Design review of a minibinder against a DUF1525 domain-containing protein

The target is a DUF1525 domain-containing protein from Pseudomonadaceae.

Target sequence: MNMNLIRNLCMALLIGVNTAHATNEPEVLLFTDRANEFIDNGGYPVIYLDEVLHLEEQLTQAISHFDLSEHMDAATVDAVRNQLSQVMDKQALMDAYAGLSLAWSLNITHVPAIVTRFPGERPLVSYGEYSVPESLGRVRN

Starting binder sequence: MERRFRREAFLLLNAGEPSGDSRRYLKLDDEDDEQGRRYYRLVRMFYDLFQNNPDGSLDDVIEFFLIIQIFRLNQ

Co-folded model of the target and the binder:
Amino acid sequence: MNMNLIRNLCMALLIGVNTAHATNEPEVLLFTDRANEFIDNGGYPVIYLDEVLHLEEQLTQAISHFDLSEHMDAATVDAVRNQLSQVMDKQALMDAYAGLSLAWSLNITHVPAIVTRFPGERPLVSYGEYSVPESLGRVRN
Amino acid sequence: MERRFRREAFLLLNAGEPSGDSRRYLKLDDEDDEQGRRYYRLVRMFYDLFQNNPDGSLDDVIEFFLIIQIFRLNQ
Repeated sequence: MNMNLIRNLCMALLIGVNTAHATNEPEVLLFTDRANEFIDNGGYPVIYLDEVLHLEEQLTQAISHFDLSEHMDAATVDAVRNQLSQVMDKQALMDAYAGLSLAWSLNITHVPAIVTRFPGERPLVSYGEYSVPESLGRVRN
Repeated sequence: MERRFRREAFLLLNAGEPSGDSRRYLKLDDEDDEQGRRYYRLVRMFYDLFQNNPDGSLDDVIEFFLIIQIFRLNQ
């Protein structure tokens, strides 16, 4: 998942849709974590909310031999920063935070979550559904 | 009945059992989850900074990561 994809999904959902002349097709966003994979995502991109924790855990492990505290001396701070500069993937971490921020803006409280917005309507959220085509089939009628 | 009302009723009726420990990364309106709210604020501030300055340096990202980790260590 990259930042541009998340931004495009966010803009499509937050600023509304194209003209009302289009189809009755909903906008769809998927949120989950790796412990709760969709069985069938219906071809929609999946936003993984645990990605931040995964990346932070890797970074924490990379600096686990330092004694981290509010009271680190300057030499320790410099050594920690140098280690992080060698291993941190800035864009991956930014993308992960963007996904989490989007979920918070939509008030997502559980996973898996399917967010569906039909033209002219508020977003609707379905929790605990692992097949997106089946979920969408039920809400269309 | 309105089609929207039927869709809303369906989503409420088919809200399945949530699984996994999702509370660790989702904002929850629970008075015992103050640490989650503080984490949310830190991450939101970090994201807003990068939205307004996408060319932000690696050093800035490192500093925010360390602030978040030291916040977590003080729990």

All structures and effects described here come from computation, and none has been measured by experiment.

Introducing p.Arg6Asn and p.Arg24Met is predicted to leave binding about the same as in the starting design, which remains the reference. In the binder's first helix, Asn6 gives up the arginine's hydrogen bond to the backbone of target Asn141. In the following loop, Met24 only grazes target Leu53, against which Arg24 packs. Neither arginine appears essential.

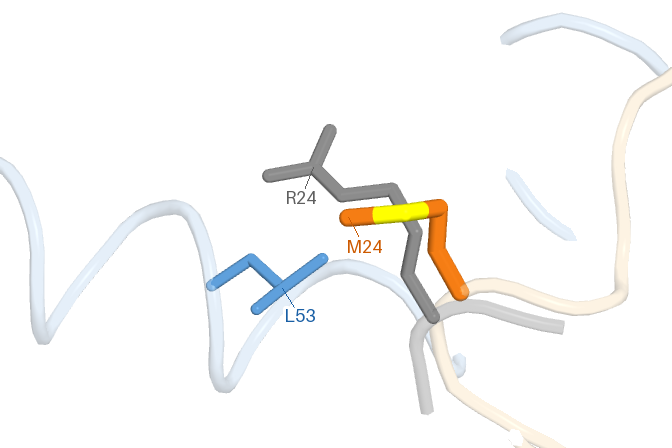
The p.Arg24Met substitution beside target Leu53, with the old side chain in gray, the new one in orange and target residues in blue. In every panel, a dashed line is a polar contact in that particular model; the description keeps to bonds found in a majority of the models.

Carrying p.Tyr25Arg and p.Gln69Phe, the binder is expected to attach about as firmly as the reference, which stays. Loop residue Tyr25 hydrogen-bonds to target Asp33 and packs against Leu49, Leu53 and Leu100, whereas Arg25, in a shifted pose, just brushes target Thr109 and His110. In the third helix, Phe69 trades a hydrogen bond to target Thr60 for packing on Thr60, Ile63 and Leu68, which may offset that loss.

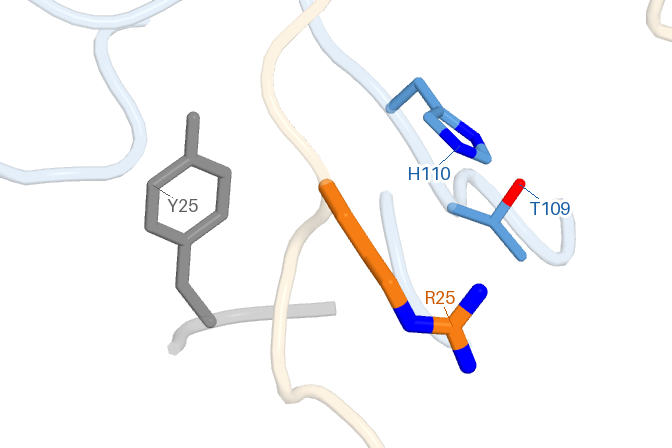
The p.Tyr25Arg substitution near target Thr109 and His110, with the old binder laid onto the new pose.

Predicted binding after p.Pro18Thr and p.Asn74Lys: essentially unchanged. Binder loop residue 18 moves from target His110 to Tyr127, and nearby Gly20 and Ser22 gain hydrogen bonds to the target backbone. At the binder's tail, Lys74 turns a hydrogen bond with target Glu70 into a salt bridge. These added polar contacts bring no clear benefit, and neither substitution is kept.

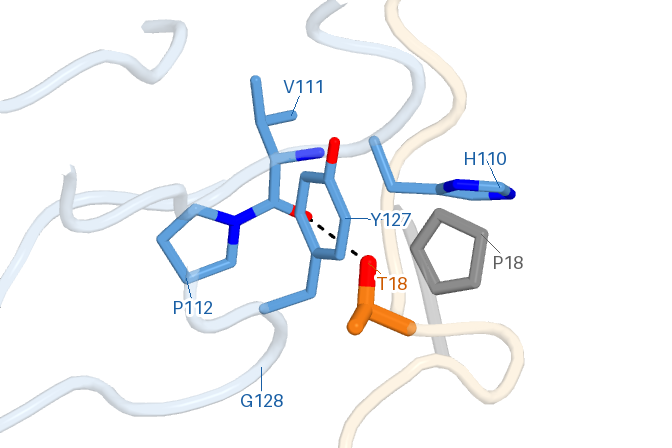
The p.Pro18Thr substitution with target His110, Val111, Pro112, Tyr127 and Gly128.

The p.Phe65Leu and p.Arg72His variant and the reference are predicted to bind about equally, so the reference stands. Both sites lie in the third helix. Leu65 loses target Glu56 and Leu84 but keeps Leu59 and Met88 and reaches Leu93, suggesting that a smaller hydrophobe can serve this patch. His72 replaces the salt bridge to target Glu56 with a hydrogen bond.

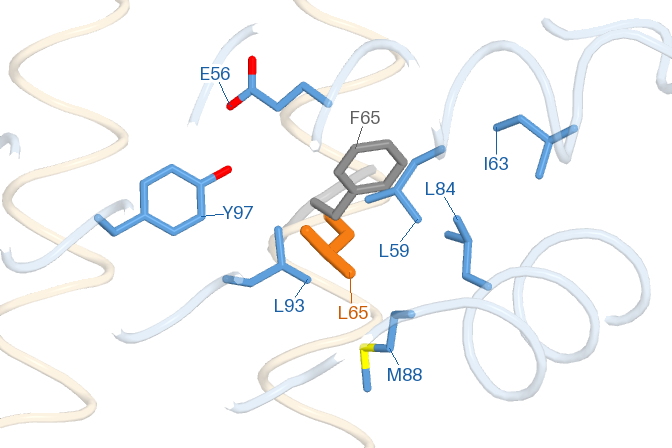
The p.Phe65Leu substitution among target Glu56, Leu59, Leu84, Met88 and Leu93.

With p.Leu58Ile and p.Ile62Trp, the binder forms a weaker predicted interaction than the reference does. In the reference, both third-helix residues pack against target Ser85 and Met88, and Ile62 also meets Arg81 and Leu84. The variant cannot be placed reliably on the target. Tryptophan may be too bulky here, or the altered branching at 58 may fit poorly.

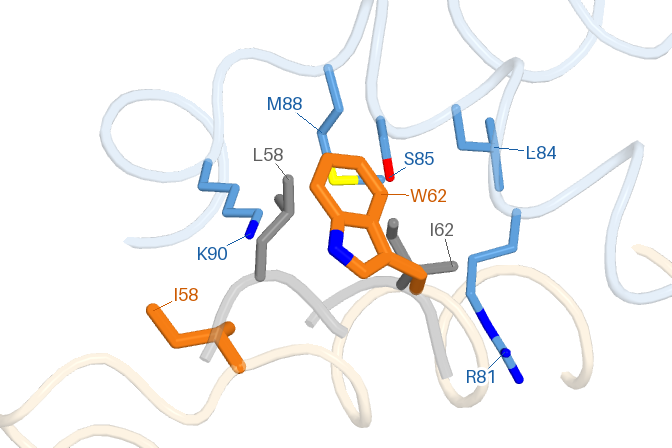
The p.Ile62Trp and p.Leu58Ile substitutions with target Arg81, Leu84, Ser85, Met88 and Lys90.

Introducing p.Tyr40Arg and p.Arg44Asp is predicted to raise binding greatly, and this variant becomes the reference. In the second helix, Arg40 packs on target Trp104 as the tyrosine does, and arginine is well suited to lying against an aromatic ring. Asp44 keeps the hydrogen bond to target Ser101 but drops the one to Ser105. Elsewhere, binder Leu26, Leu58 and Phe65 gain contacts with target Trp104, Lys90 and Leu93, respectively. The pair may seat the binder better overall, though the local contacts hardly explain so large a gain.

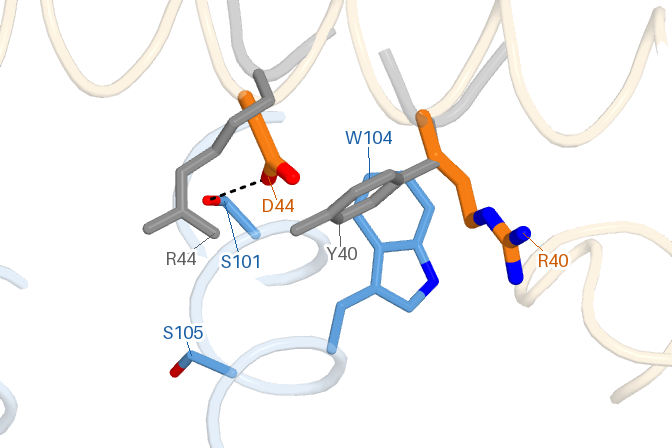
The p.Arg44Asp and p.Tyr40Arg substitutions beside target Ser101, Trp104 and Ser105.

Carrying p.Val43Ala and p.Leu66Val, the binder is expected to attach far less firmly, and no dependable pose emerges. In the reference, second-helix Val43 rests on target Tyr97 and Trp104, while third-helix Leu66 rests on target Val80 and Leu84. Shortening both side chains plausibly leaves gaps against both hydrophobic patches.

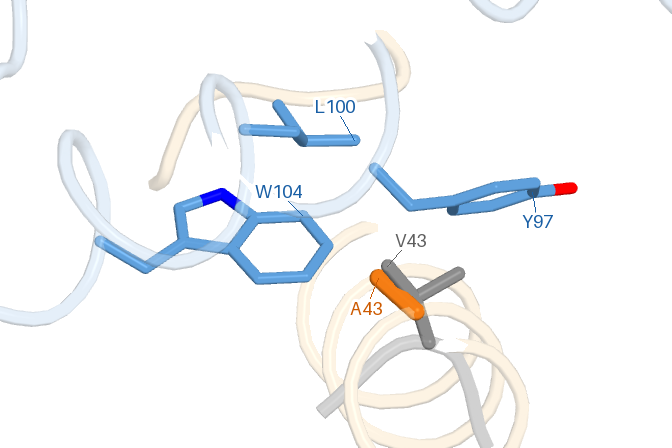
The p.Val43Ala substitution with target Tyr97, Leu100 and Trp104.

Predicted binding after p.Gly20Tyr and p.Phe65Arg: sharply reduced. Tyr20 gives the binder loop a new contact with target His110. Arg65 hydrogen-bonds to target Thr60 and the Glu56 backbone, but loses the phenylalanine's packing on Leu84 and Leu93. Since leucine is tolerated at 65, a charge in this greasy patch is a likely cost, although replacing the flexible glycine could also contribute.

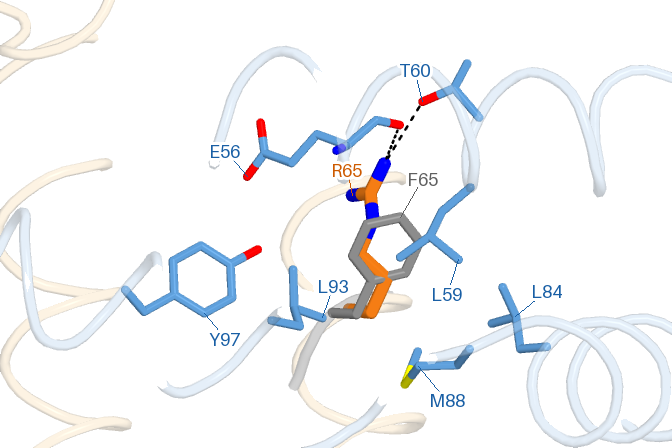
The p.Phe65Arg substitution among target Glu56, Leu59, Thr60, Leu84, Met88 and Leu93.

Set against the reference, the p.Leu11Ile and p.Leu58Asp variant is predicted to bind more weakly. First-helix position 11 has no steady target contact in either model. Asp58 stays against target Lys90 but loses Ser85 and Met88, and the backbone hydrogen bond from binder Gly56 to that lysine disappears. A nearby positive charge apparently does not make up for lost hydrophobic packing.

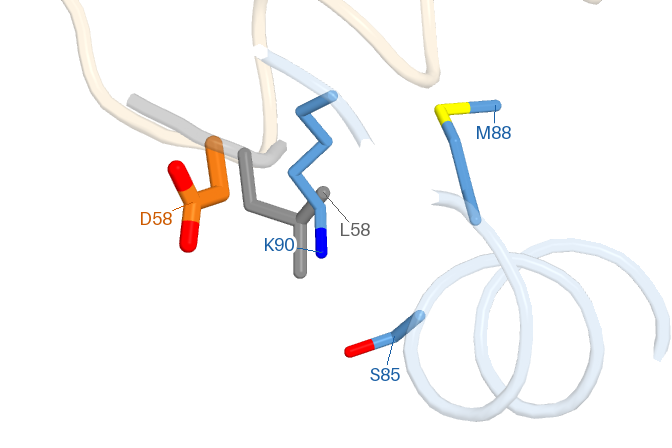
The p.Leu58Asp substitution with target Ser85, Met88 and Lys90.

With p.Phe10Trp and p.Arg72Ser, the binder forms a stronger predicted interaction, and both substitutions enter the reference. First-helix Phe10 has no steady contact in the preceding model, whereas the larger Trp10 packs on target Arg138 and Val139. Binder Gly16 also gains a backbone hydrogen bond with target Tyr127. Ser72 abandons the salt bridge to target Glu56, so the indole's reach is the likelier source of the gain, though it is not tested alone.

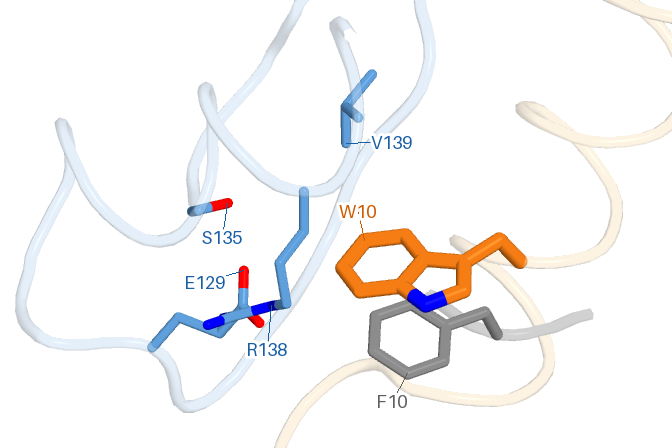
The p.Phe10Trp substitution with target Glu129, Ser135, Arg138 and Val139.

Introducing p.Pro54Trp and p.Leu58Tyr is predicted to lower binding severely, leaving the binder's placement uncertain. Pro54, in the loop before the third helix, only skims target Asn4, Arg7 and Met94, while Leu58 fits against target Ser85, Met88 and Lys90. The large rings may crowd this corner, and losing proline may reshape the loop.

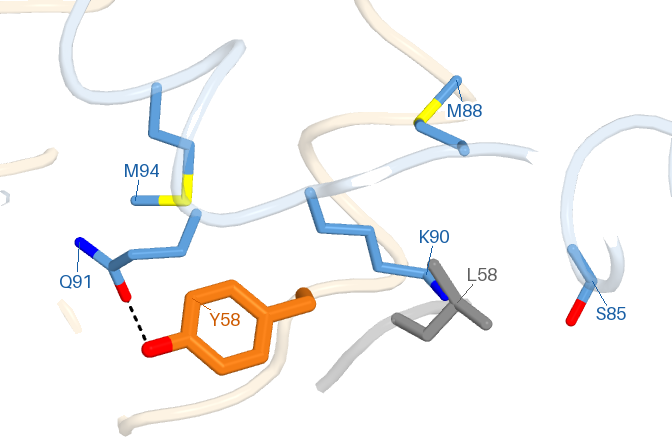
The p.Leu58Tyr substitution with target Ser85, Met88, Lys90, Gln91 and Met94.

Carrying p.Asp44Gln and p.Phe46Met, the binder is expected to attach less firmly. Both second-helix positions keep their partners: Gln44 hydrogen-bonds to target Ser101, and Met46 packs on target Met94 and Tyr97. Farther away, binder Phe65 loses target Leu93 and binder Gln69 loses its hydrogen bond to target Glu56. The contacts at the substituted sites do not explain the decline.

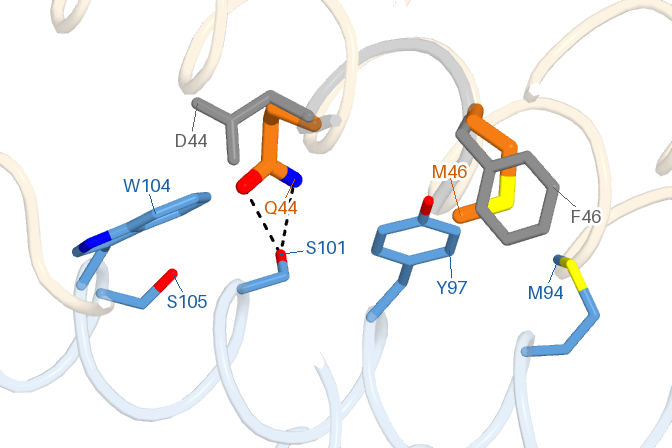
The p.Phe46Met and p.Asp44Gln substitutions with target Met94, Tyr97, Ser101, Trp104 and Ser105.

Predicted binding after p.Val61Ala and p.Ile70Thr: reduced. Both substitutions remove nonpolar bulk from the third helix. Ala61 retains target Lys90 but no longer reaches Met88 or Met94, and Thr70 loses the isoleucine's packing on target Ser69 and Glu70. Either loss could loosen the helix's hold.

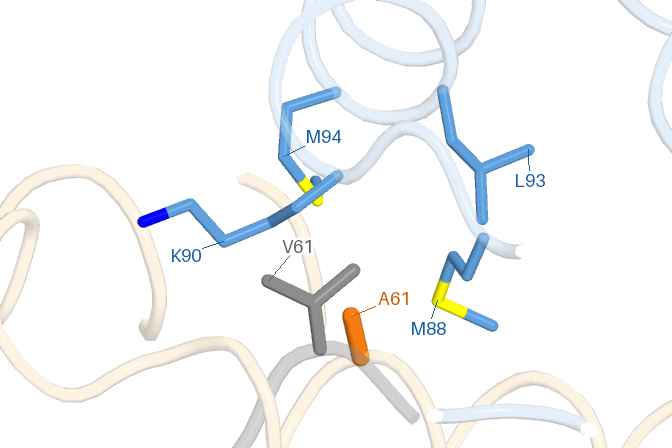
The p.Val61Ala substitution with target Met88, Lys90, Leu93 and Met94.

Compared with the reference, the p.Gly16Asp, p.Leu26Arg and p.Lys27Arg variant is predicted to bind far more weakly, with no trustworthy pose. All sit in the binder's long loop. In the reference, Gly16 pairs with the backbone of target Tyr127, Leu26 packs on target Leu49 and Leu100 and hydrogen-bonds through its backbone to Trp104, and Lys27 has no steady partner. The loop's shape may be disturbed, but no single substitution can be blamed.

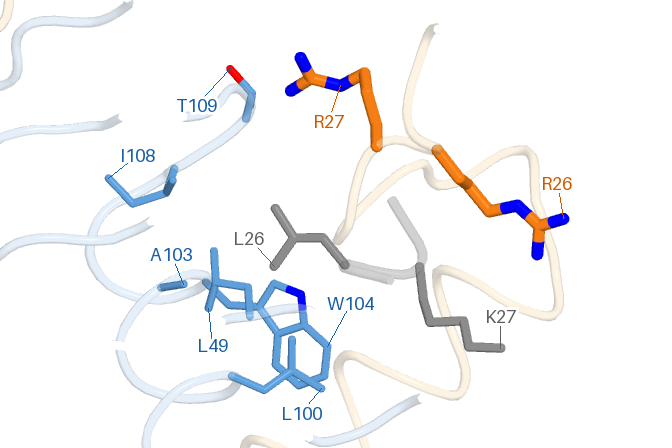
The p.Leu26Arg and p.Lys27Arg substitutions near target Leu49, Leu100 and Trp104, with the variant laid onto the earlier design's pose.

With p.Tyr25Leu and p.Ser57Ala, the binder forms a predicted interaction that roughly matches that of the reference, which is retained. Leu25 leaves target Asp33, Leu49 and Asp50 for Leu53, Leu100 and Trp104, while binder Ser19 and Ser22 take over hydrogen bonding to Asp33. Loop position 57 only grazes target Lys90 either way. The long loop seems able to exchange one set of contacts for another.

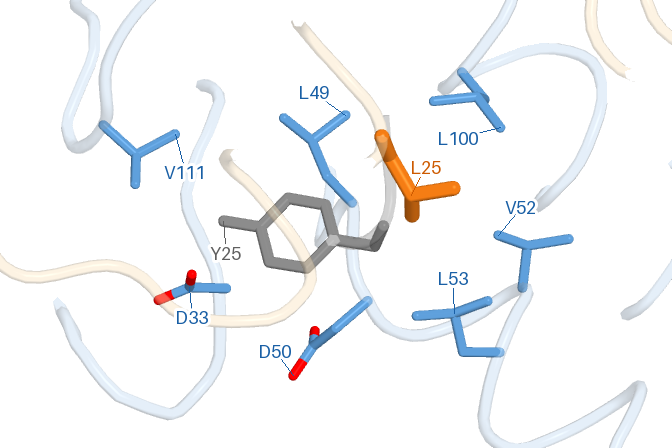
The p.Tyr25Leu substitution with target Asp33, Leu49, Asp50, Leu53 and Leu100.

Introducing p.Ser22Asn and p.Val43Tyr is predicted to lower binding greatly, and the model gives no reliable placement. In the reference, loop residue Ser22 hydrogen-bonds to the backbone of target Thr109, and Val43 sits against target Tyr97 and Trp104. Both alanine and tyrosine at 43 accompany steep declines, which suggests a space sized for valine, although each comes with another substitution.

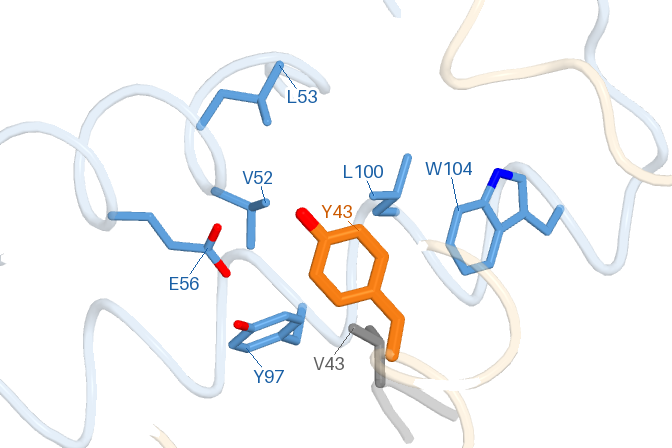
The p.Val43Tyr substitution among target Glu56, Tyr97, Leu100 and Trp104.

Carrying p.Asp44Glu, p.Phe46Arg and p.Leu66Ile, the binder is expected to attach much less firmly, without a well-defined pose. Glu44 lengthens the side chain that bonds to target Ser101, Arg46 puts a charge where phenylalanine meets target Met94 and Tyr97, and Ile66 changes the shape offered to target Val80 and Leu84. Any of these could hurt. Like valine, isoleucine branches near the backbone and may suit helical position 66 less well than leucine.

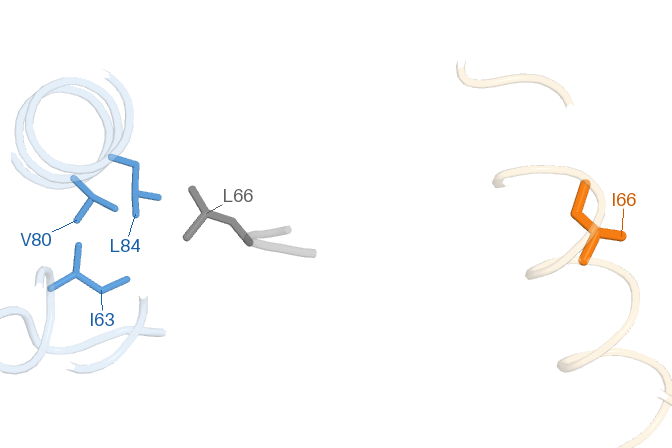
The p.Leu66Ile substitution near target Ile63, Val80 and Leu84, with the variant laid onto the earlier design's pose.

Predicted binding after p.Leu26Arg, p.Phe50Met and p.Gly56Ile: improved, making this variant the reference. Second-helix Met50 keeps target Met94 and adds Ala98. Loop residue Ile56 preserves the backbone hydrogen bond to target Lys90 and adds packing on Met94. Arg26 makes no steady target contact, and binder Tyr25 leaves target Asp33 and Asp50. Fuller hydrophobic coverage around Met94 may outweigh those losses. Arginine at 26 is evidently tolerable here, so it is unlikely to explain the earlier loop variant's decline by itself.

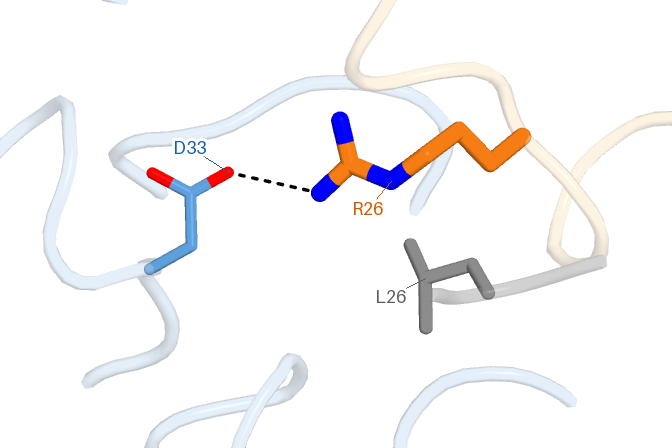
The p.Leu26Arg substitution and target Asp33, with the old binder laid onto the new pose.

The p.Lys27Arg and p.Val61Ala variant is predicted to bind far more weakly than the reference. Arg27 loses the lysine's faint contact with target Trp104, and Ala61 again lets go of target Met88 and Met94. The pose shifts, costing binder Arg7 its salt bridge to target Glu121 and binder Trp10 its packing on target Ser126 and Arg138. The repeated loss at 61 suggests that valine helps anchor the binder, but Arg27 also occurs only in variants with weaker predicted binding.

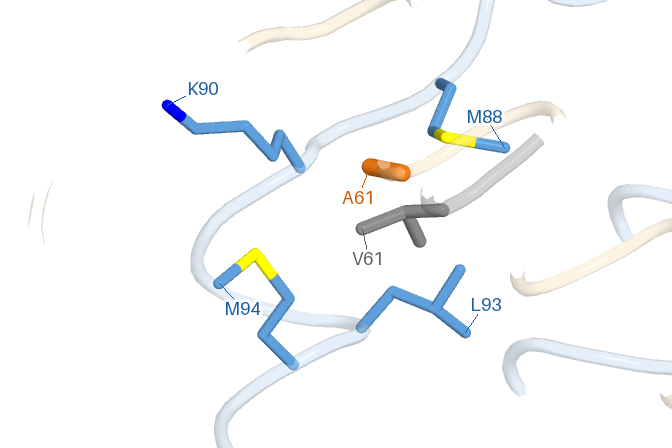
The p.Val61Ala substitution beside target Met88, Lys90, Leu93 and Met94.

The best design carries p.Phe10Trp, p.Leu26Arg, p.Tyr40Arg, p.Arg44Asp, p.Phe50Met, p.Gly56Ile and p.Arg72Ser. Its interface is modelled with confidence, and it is predicted to bind far better than the starting design.

Final binder sequence: MERRFRREAWLLLNAGEPSGDSRRYRKLDDEDDEQGRRYRRLVDMFYDLMQNNPDISLDDVIEFFLIIQIFSLNQ

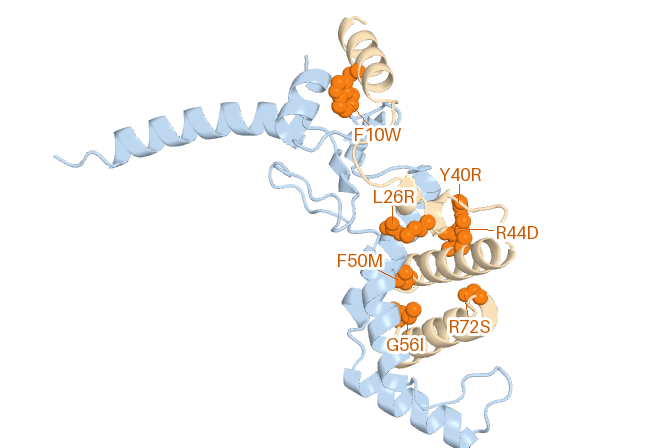
The final complex, with the target in pale blue, the binder in pale orange and side chains that differ from the start as orange spheres.

The predictions favor close-fitting nonpolar side chains against the target's helices. On the binder's third helix, these are Leu58, Val61, Ile62, Leu66 and phenylalanine or leucine at 65, covering the surface around target Leu84 and Met88. On the second helix, Val43 and Phe46 meet target Tyr97, while Met50 and loop residue Ile56 cover target Met94. Binder Arg40 and the short Asp44 are favored together against target Trp104 and Ser101, and a large aromatic at binder position 10 suits target Arg138 and Val139.

Binder positions 6, 18, 24, 25, 72 and 74 appear more forgiving, and extra polar contacts do not reliably help. Because the substitutions come in groups, individual preferences remain inferences. With that caution, the predictions argue against charges at binder positions 46, 58 and 65, smaller side chains at 43, 61 and 66, bulky rings at 43, 58 and 62, and arginine at 27.